The target was the SCP2 sterol-binding domain-containing protein from Candidatus Binatus sp.

Target sequence: MTAIADMPVRLADGSTSGLASIVQQFLEQQLADSASRRRRAGRLHGRLGLTATDYRASVTVDFRGDQIAVCDGSAEPLDASIAGTYRSLTELLQGRSNPLIEHLRGRLKVTSRLRNLFLPLRVHRLMKLARDGAR

Starting nanobody, numbered sequentially along the chain: QVQLQESGGGLVQAGGSLRLSCAASGSLSSGDLLGWYRQAPGKQRELLASILGNSLIAYADSVKDRFTISRDNAKNTVYLQINSLKPEDTAVYYCNSRKDDDDGGTETYWGQGTQVTVSS

In silico complex, binder last:
């Protein structure tokens, strides 16, 4: 009842890129049918930058606790950033890869502020929970 | 569930170095956030360095050029190398483990601390 209304995922005004649209769609889908995922998403705070290096495109996902905003570009300051090819980013968003393992392997570049080091892992777990929970 | 024990503190002259160790008895996973804090008398506990998943490391600006965090999974141990020590680094140093659970909660475990004293 209230959990769906409490976690909207919105494209920011003027954000029209394909990457922003895809990220918004993935996040909205992950939250649509699980109160557990909405609750976990509600505990996220901070700005996560995603950069598709092969397309030179970036978006910012702003976790605000009561909503999520997706906008084109890098909206500084970022709490964390993840950079890689578009394919590598879509695999991450599908819950198919762990950003910390891919960072260790050099397939993704992950940075994070000291005060929000969990953000990339929590986002991964949000995406992975949807896939593992289906099993 | 996890018990943490720091060691390696002591008295050192300014400009010196120490290697602090934090041995864990219990399970640490690659998803656990491991960190080092310090607390000087009359001051708030200060986060210095953290490591997540053996690959994601961050430092407080005050120490990033002098301190290095590392993790040895085979020994279940986290280290803090502290170089170019100054009298203002005098504090009790604590290691910390934070486990992030599936319900979004965080379980936190602290060691008892190890004293570092830097003489001028």
């Amino acid at each position: 009842m209230t959990a769906i209304a409490d976690m909207p995922v919105r494209l920011a005004d003027g954000s029209t890129s394909g990457l922003a649209s895809i990220v918004q769609q993935f996040l909205e889908q992950q939250l649509a049918d699980s109160a557990s995922r909405r609750r976990r998403a509600g505990r996220l705070h901070g700005r996560l930058g995603l950069t598709a290096t092969d397309y030179r495109a970036s978006v910012t996902v702003d976790f605000r606790g009561d909503q999520i905003a997706v906008c084109d570009g890098s909206a500084e300051p970022l709490d964390a950033s993840i950079a890689g090819t578009y394919r590598s980013l879509t695999e991450l968003l599908q819950g198919r890869s762990n950003p910390l393992i891919e960072h260790l392997r050099g397939r993704l570049k992950v940075t994070s502020r000291l005060r929000n080091l969990f953000l990339p892992l929590r986002v991964h777990r949000l995406m992975k929970l949807a896939r593992d929970g289906a099993r | 569930q996890v018990q943490l024990q720091e060691s390696g503190g002591g008295l050192v002259q300014a400009g010196g170095s120490l290697r602090l160790s934090c041995a864990a008895s219990g399970s640490l996973s690659s998803g656990d956030l491991l960190g080092w804090y310090r607390q000087a008398p009359g001051k708030q506990r200060e986060l210095l360095a953290s490591i997540l998943g053996n690959s994601l490391i961050a430092y407080a600006d005050s120490v990033k050029d002098r301190f290095t965090i590392s993790r040895d999974n085979a020994k279940n141990t986290v280290y803090l190398q502290i170089n170019s020590l100054k009298p203002e680094d005098t504090a009790v140093y604590y290691c910390n483990s934070r486990k992030d659970d599936d319900d979004g909660g965080t379980e936190t475990y602290w060691g008892q601390g190890t004293q570092v004293t830097v003489s001028s």

All structures and binding effects described here were computed, and none was measured.

## Variant 1

With Leu33→Ala/Ala58→Gly/Asp101→Trp, predicted binding improved. Ala33 in CDR1 kept its packing against target Phe118 but lost target Leu117, and Gly58 in CDR2 only grazed the leucines that alanine had packed against. In CDR3, Trp101 brushed target Arg125, while Asp102 switched its salt bridge from target Arg40 to Arg125. These contacts did not clearly explain the gain, though smaller side chains may have eased the fit. This variant became the current lead.

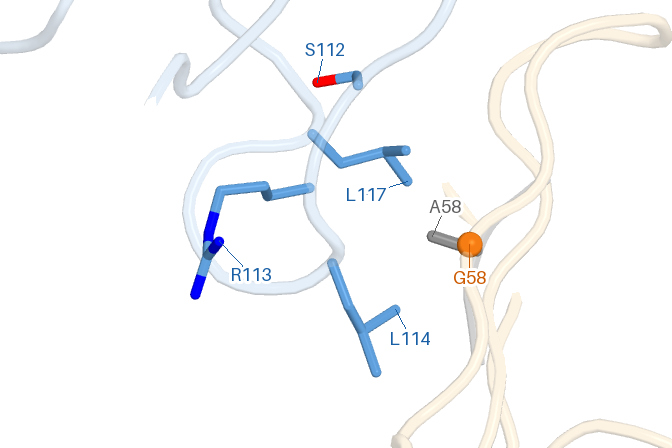
Ala58→Gly near target Ser112, Leu114 and Leu117, with the old side chain gray, the new one orange and target residues blue. These views use one predicted model apiece and draw its polar contacts as dashes; some don't hold up in repeat predictions, and the text doesn't count them.

## Variant 2

Introducing Ala33→Val/Gly58→Ser/Gly104→Asp sharply lowered predicted binding, leaving no reliable model of the complex. In the lead, Ala33 rested against target Phe118, and the two glycines lay at the target's surface. All three substitutions added bulk, possibly where there was little room. The lead was retained.

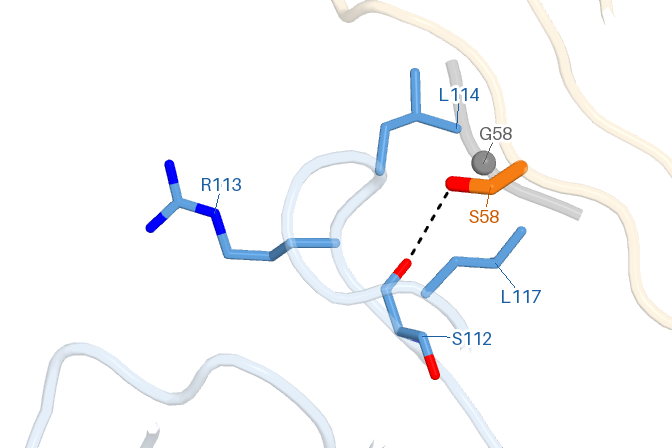
Gly58→Ser beside target Ser112, Leu114 and Leu117.

## Variant 3

The sequence containing Asp100→Phe/Trp101→Val/Asp102→Gly was predicted to bind far more loosely, and its placement was uncertain. CDR3 Asp100 had formed salt bridges with target Arg122 and Arg125, and Asp102 with Arg125. Removing both carboxylates probably left this basic patch without its partners.

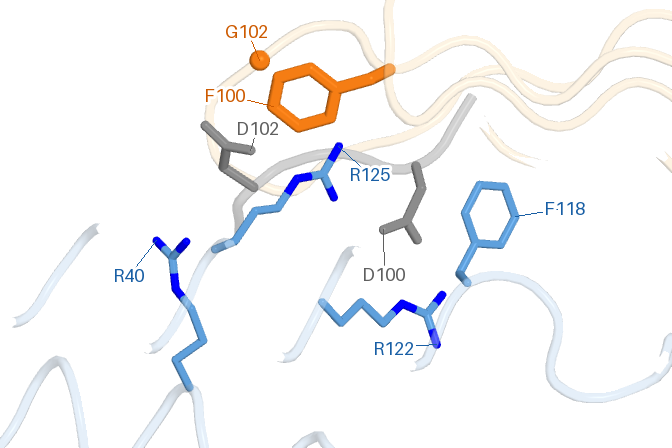
Asp100→Phe/Asp102→Gly laid onto the lead's pose, with target Arg40, Phe118, Arg122 and Arg125.

## Variant 4

Relative to the current lead, Ser50→Asn/Leu52→Ser/Leu56→Ile seemed to strongly disfavor complex formation, with no dependable pose computed. In CDR2, Leu52 had packed against target Leu100, Leu117, Phe118 and Leu121, while Leu56 reached target Leu100, the Val110–Ser112 strand, Leu117 and Pro120. Serine would cover little of this hydrophobic surface, and isoleucine's branch near the backbone may have fitted poorly.

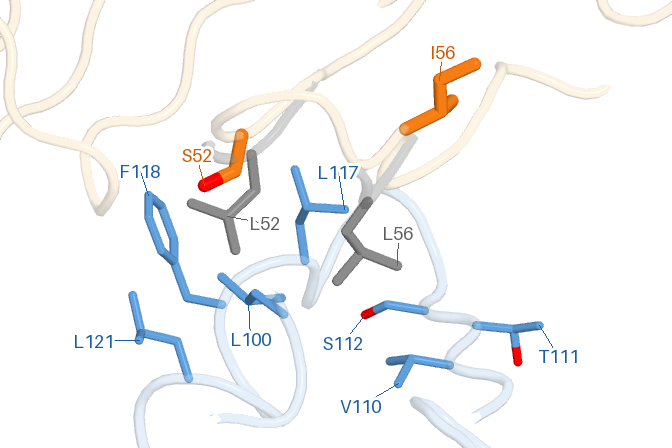
Leu52→Ser/Leu56→Ile overlaid on the lead's pose, among target Leu100, Val110, Leu117, Phe118 and Leu121.

## Variant 5

The Gly31→Thr/Leu56→Tyr/Gly58→Ser/Asp100→Phe variant appeared to bind much less strongly than the current lead, and could not be modelled confidently on the target. It put a large ring at Leu56's closely packed site and removed Asp100's salt bridges. Either change could have been costly, as could filling the two glycine positions.

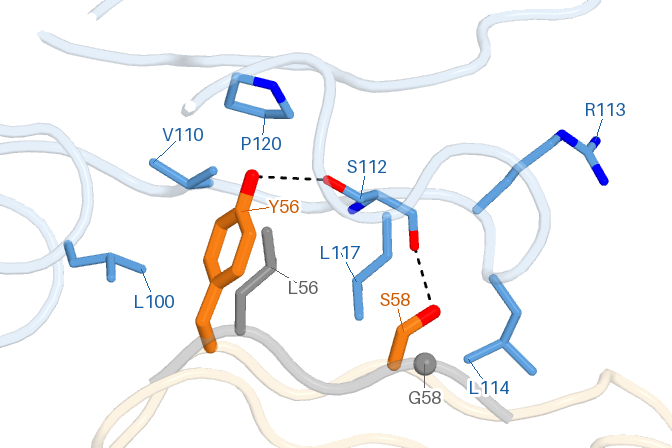
Leu56→Tyr/Gly58→Ser near target Leu100, Val110, Leu114 and Leu117.

## Variant 6

With Gly58→Ile/Asp100→Ser/Asp102→Val, predicted binding weakened greatly, and no clear binding mode emerged. Serine can form hydrogen bonds, but neither it nor valine offers the target's arginines a negative charge. Isoleucine may also have crowded target Leu114 and Leu117, which Gly58 had only skimmed.

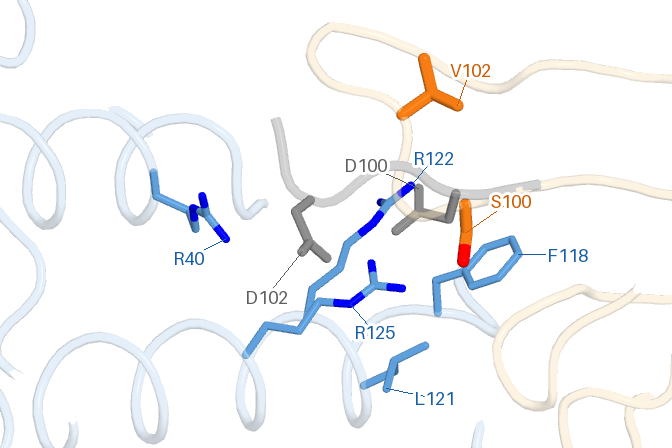
Asp100→Ser/Asp102→Val placed on the lead's pose, with target Arg40, Arg122 and Arg125.

## Variant 7

Introducing Gly31→Arg/Asp103→Arg/Gly104→Ile greatly reduced predicted binding and left the complex poorly defined. In the lead, Gly31 lay near target Arg125, and Asp103 made a backbone hydrogen bond with target Arg43. The new arginines brought positive charge toward an already positive surface, making repulsion a plausible cause.

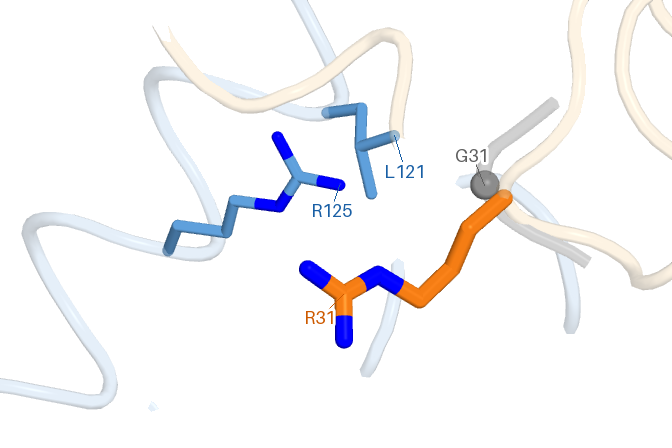
Gly31→Arg superimposed on the lead's pose, near target Leu121 and Arg125.

## Variant 8

The sequence containing Gly58→Glu/Arg98→Thr/Asp102→Asn/Asp103→Leu was expected to bind far more loosely, with no trustworthy pose. CDR3 Arg98 had packed against target Phe118, which the shorter threonine might not reach. Two acidic residues also disappeared from that loop, while glutamate placed a charge beside the target's leucines. The lead remained variant 1.

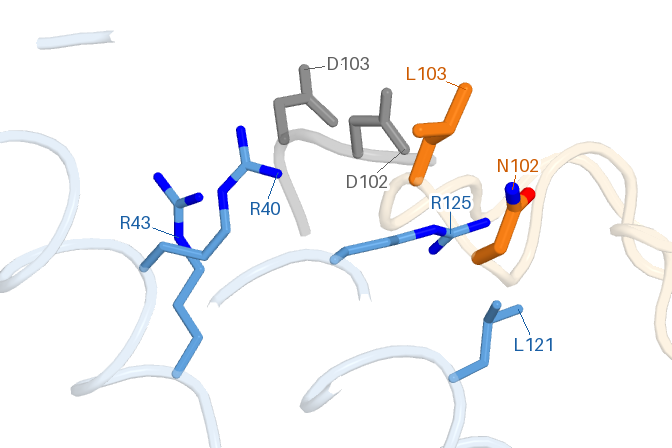
Asp102→Asn/Asp103→Leu laid onto the lead's pose, with target Arg40, Arg43 and Arg125.

## Variant 9

Relative to the current lead, Ser30→Glu/Asn54→Gly/Tyr59→Asn/Thr106→Ile was predicted to favor complex formation. In CDR1, Ser30 had only brushed target Leu100, whereas the longer Glu30 hydrogen-bonded to target Asn98 and packed against Leu121. In CDR3, Ile106 traded threonine's hydrogen bond with target Arg122 for hydrophobic packing on Phe118. Binder positions 54 and 59 stayed peripheral. The new contacts plausibly explained the gain, although no substitution was tested alone. All four were carried forward in the new lead.

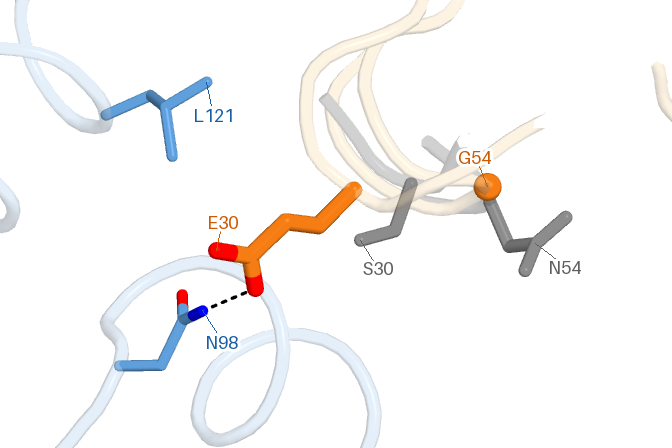
Ser30→Glu/Asn54→Gly, shown with target Asn98 and Leu121.

## Variant 10

The Ser55→Ile/Leu56→Phe/Asp102→Pro/Asp103→Glu variant seemed, by prediction, to bind much less strongly than the current lead. Ile55 packed against target Leu100, His103 and Val110 but lacked serine's hydrogen bond to the target Leu100 backbone. Phe56 kept none of leucine's contacts, binder Ile57 moved onto target Ser112 and Leu117, and binder Leu52 lost target Leu121. Glu103 took over the salt bridge to target Arg40, which Asp102 had regained in the lead. The rearranged CDR2 packing was apparently a poor exchange.

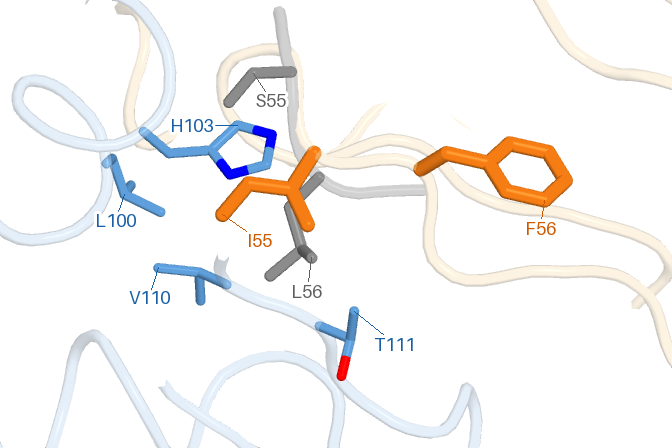
Ser55→Ile/Leu56→Phe near target Leu100, His103, Val110 and Thr111, with the old binder laid onto the new pose.

## Variant 11

With Leu52→Met/Leu56→Trp/Gly58→Leu/Asp100→Val, computed binding fell steeply, and the nanobody found no convincing position. The CDR2 replacements were all hydrophobic, but they reshaped or enlarged side chains facing target Leu117, suggesting that shape mattered too. Losing Asp100's salt bridges could equally have been responsible.

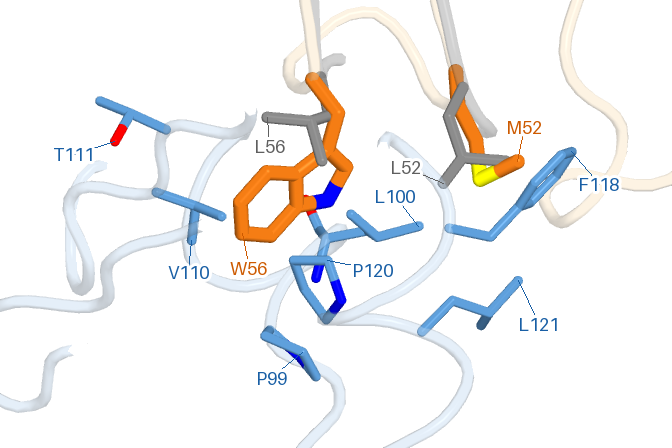
Leu52→Met/Leu56→Trp overlaid on the lead's pose, with target Leu100, Val110, Phe118 and Leu121.

## Variant 12

Introducing Ile51→Arg/Leu52→Ile/Ile106→Val markedly lowered predicted binding and gave no reliable complex. Binder Ile51 had no steady target contact, so arginine may have acted by disturbing the nanobody's own structure. The other two substitutions subtly altered side chains that had packed on target Phe118.

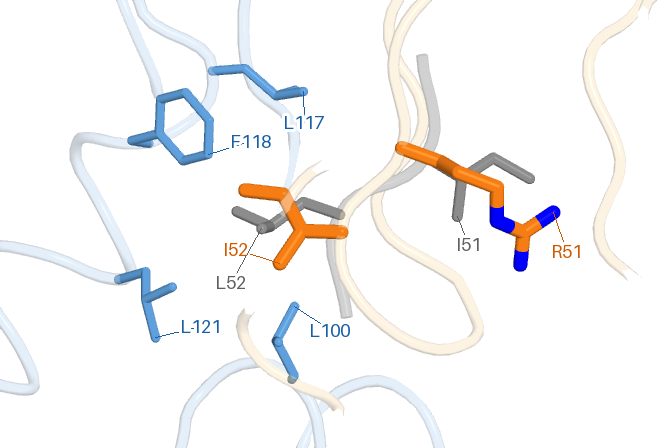
Ile51→Arg/Leu52→Ile near target Leu100, Leu117, Phe118 and Leu121.

## Variant 13

The sequence containing Gly53→Asn/Asp100→His/Trp101→Arg/Ile106→Met was predicted to bind far more loosely, in no well-defined orientation. Histidine could not reproduce Asp100's salt bridges, and Arg101 added positive charge near target Arg125. Methionine also changed the shape of a residue resting on target Phe118.

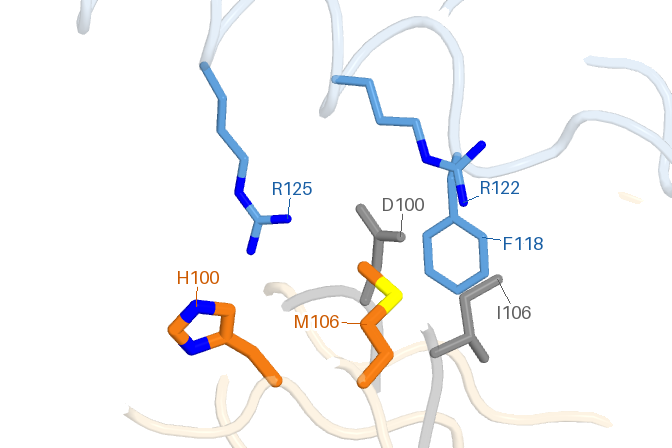
Asp100→His/Ile106→Met placed on the lead's pose, with target Phe118, Arg122 and Arg125.

## Variant 14

Relative to the current lead, Ser50→Phe/Leu56→Gln/Asp103→Tyr seemed to strongly disfavor the complex, which could not be modelled with confidence. Glutamine put a polar amide into Leu56's largely hydrophobic site. Phenylalanine may have been too large where Ser50 had just touched target Leu114 and Leu117.

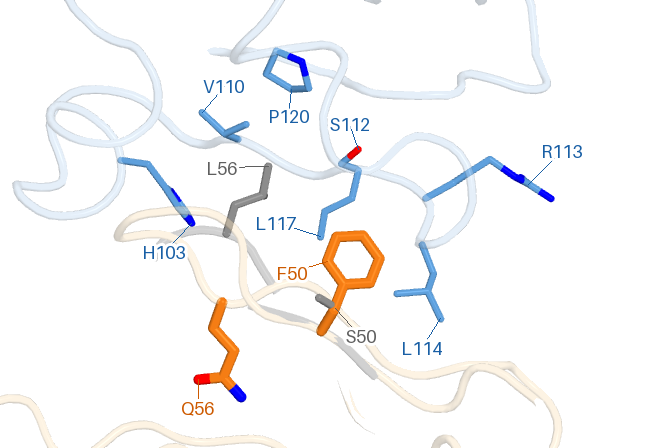
Ser50→Phe/Leu56→Gln superimposed on the lead's pose, near target Val110, Leu114, Leu117 and Pro120.

## Variant 15

The Leu52→Phe/Asn59→Trp/Asp102→Phe/Ile106→Val variant was predicted to bind much less strongly than the current lead, again without a credible pose. A rigid ring may not have fitted where Leu52 met four hydrophobic target residues, and Phe102 could not keep the salt bridge with target Arg40. The lead was unchanged.

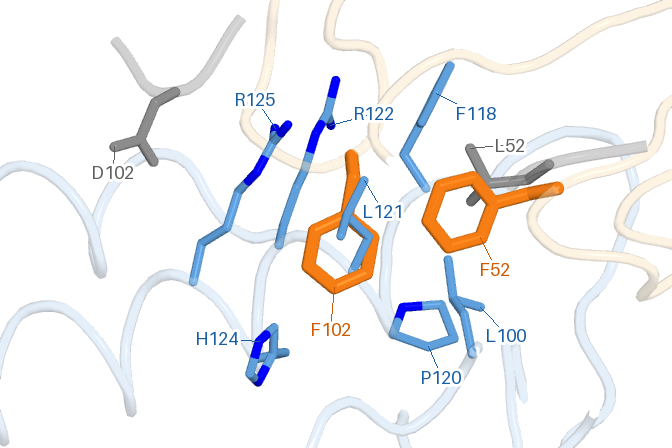
Leu52→Phe/Asp102→Phe laid onto the lead's pose, with target Leu100, Phe118, Leu121 and Arg125.

## What the predictions favored

The best design was variant 9, which also carried the substitutions from variant 1. It was predicted to bind far better than the starting nanobody, with a moderately confident interface.

Final sequence: QVQLQESGGGLVQAGGSLRLSCAASGSLSEGDALGWYRQAPGKQRELLASILGGSLIGNADSVKDRFTISRDNAKNTVYLQINSLKPEDTAVYYCNSRKDWDDGGIETYWGQGTQVTVSS

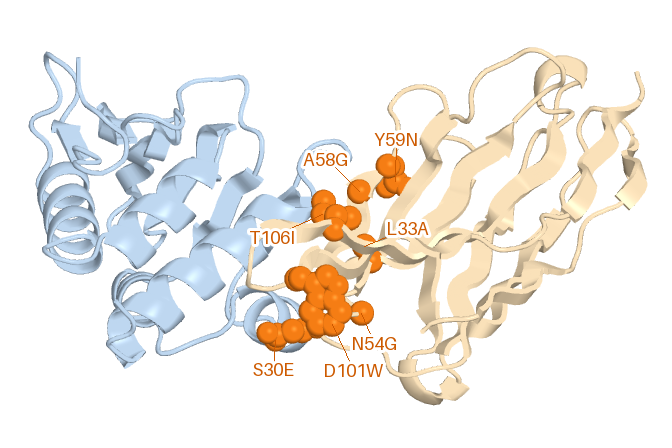
The final complex, with the target pale blue, the binder pale orange and side chains that differ from the start as orange spheres.

The predictions favored a close aliphatic fit to the target's hydrophobic patch around Leu100, Leu117, Phe118 and Leu121. Binder Leu52 and Leu56 formed the center of that fit, Ala33, Arg98 and Ile106 gathered around target Phe118, and framework Leu47 covered target Leu114. At the edges, binder Ser55 and Glu30 supplied hydrogen bonds. The target's basic patch called for carboxylates, with binder Asp100 pairing with Arg122 and Arg125, and binder Asp102 with Arg40.

Every variant that replaced binder Leu52, Leu56, Asp100, Asp102 or the lead's Gly58 fared far worse, although always alongside other substitutions. On that evidence, the predictions favored keeping both leucines and both aspartates, leaving position 58 small, and avoiding aromatic rings at the CDR2 packing sites or added positive charge near the target's arginines.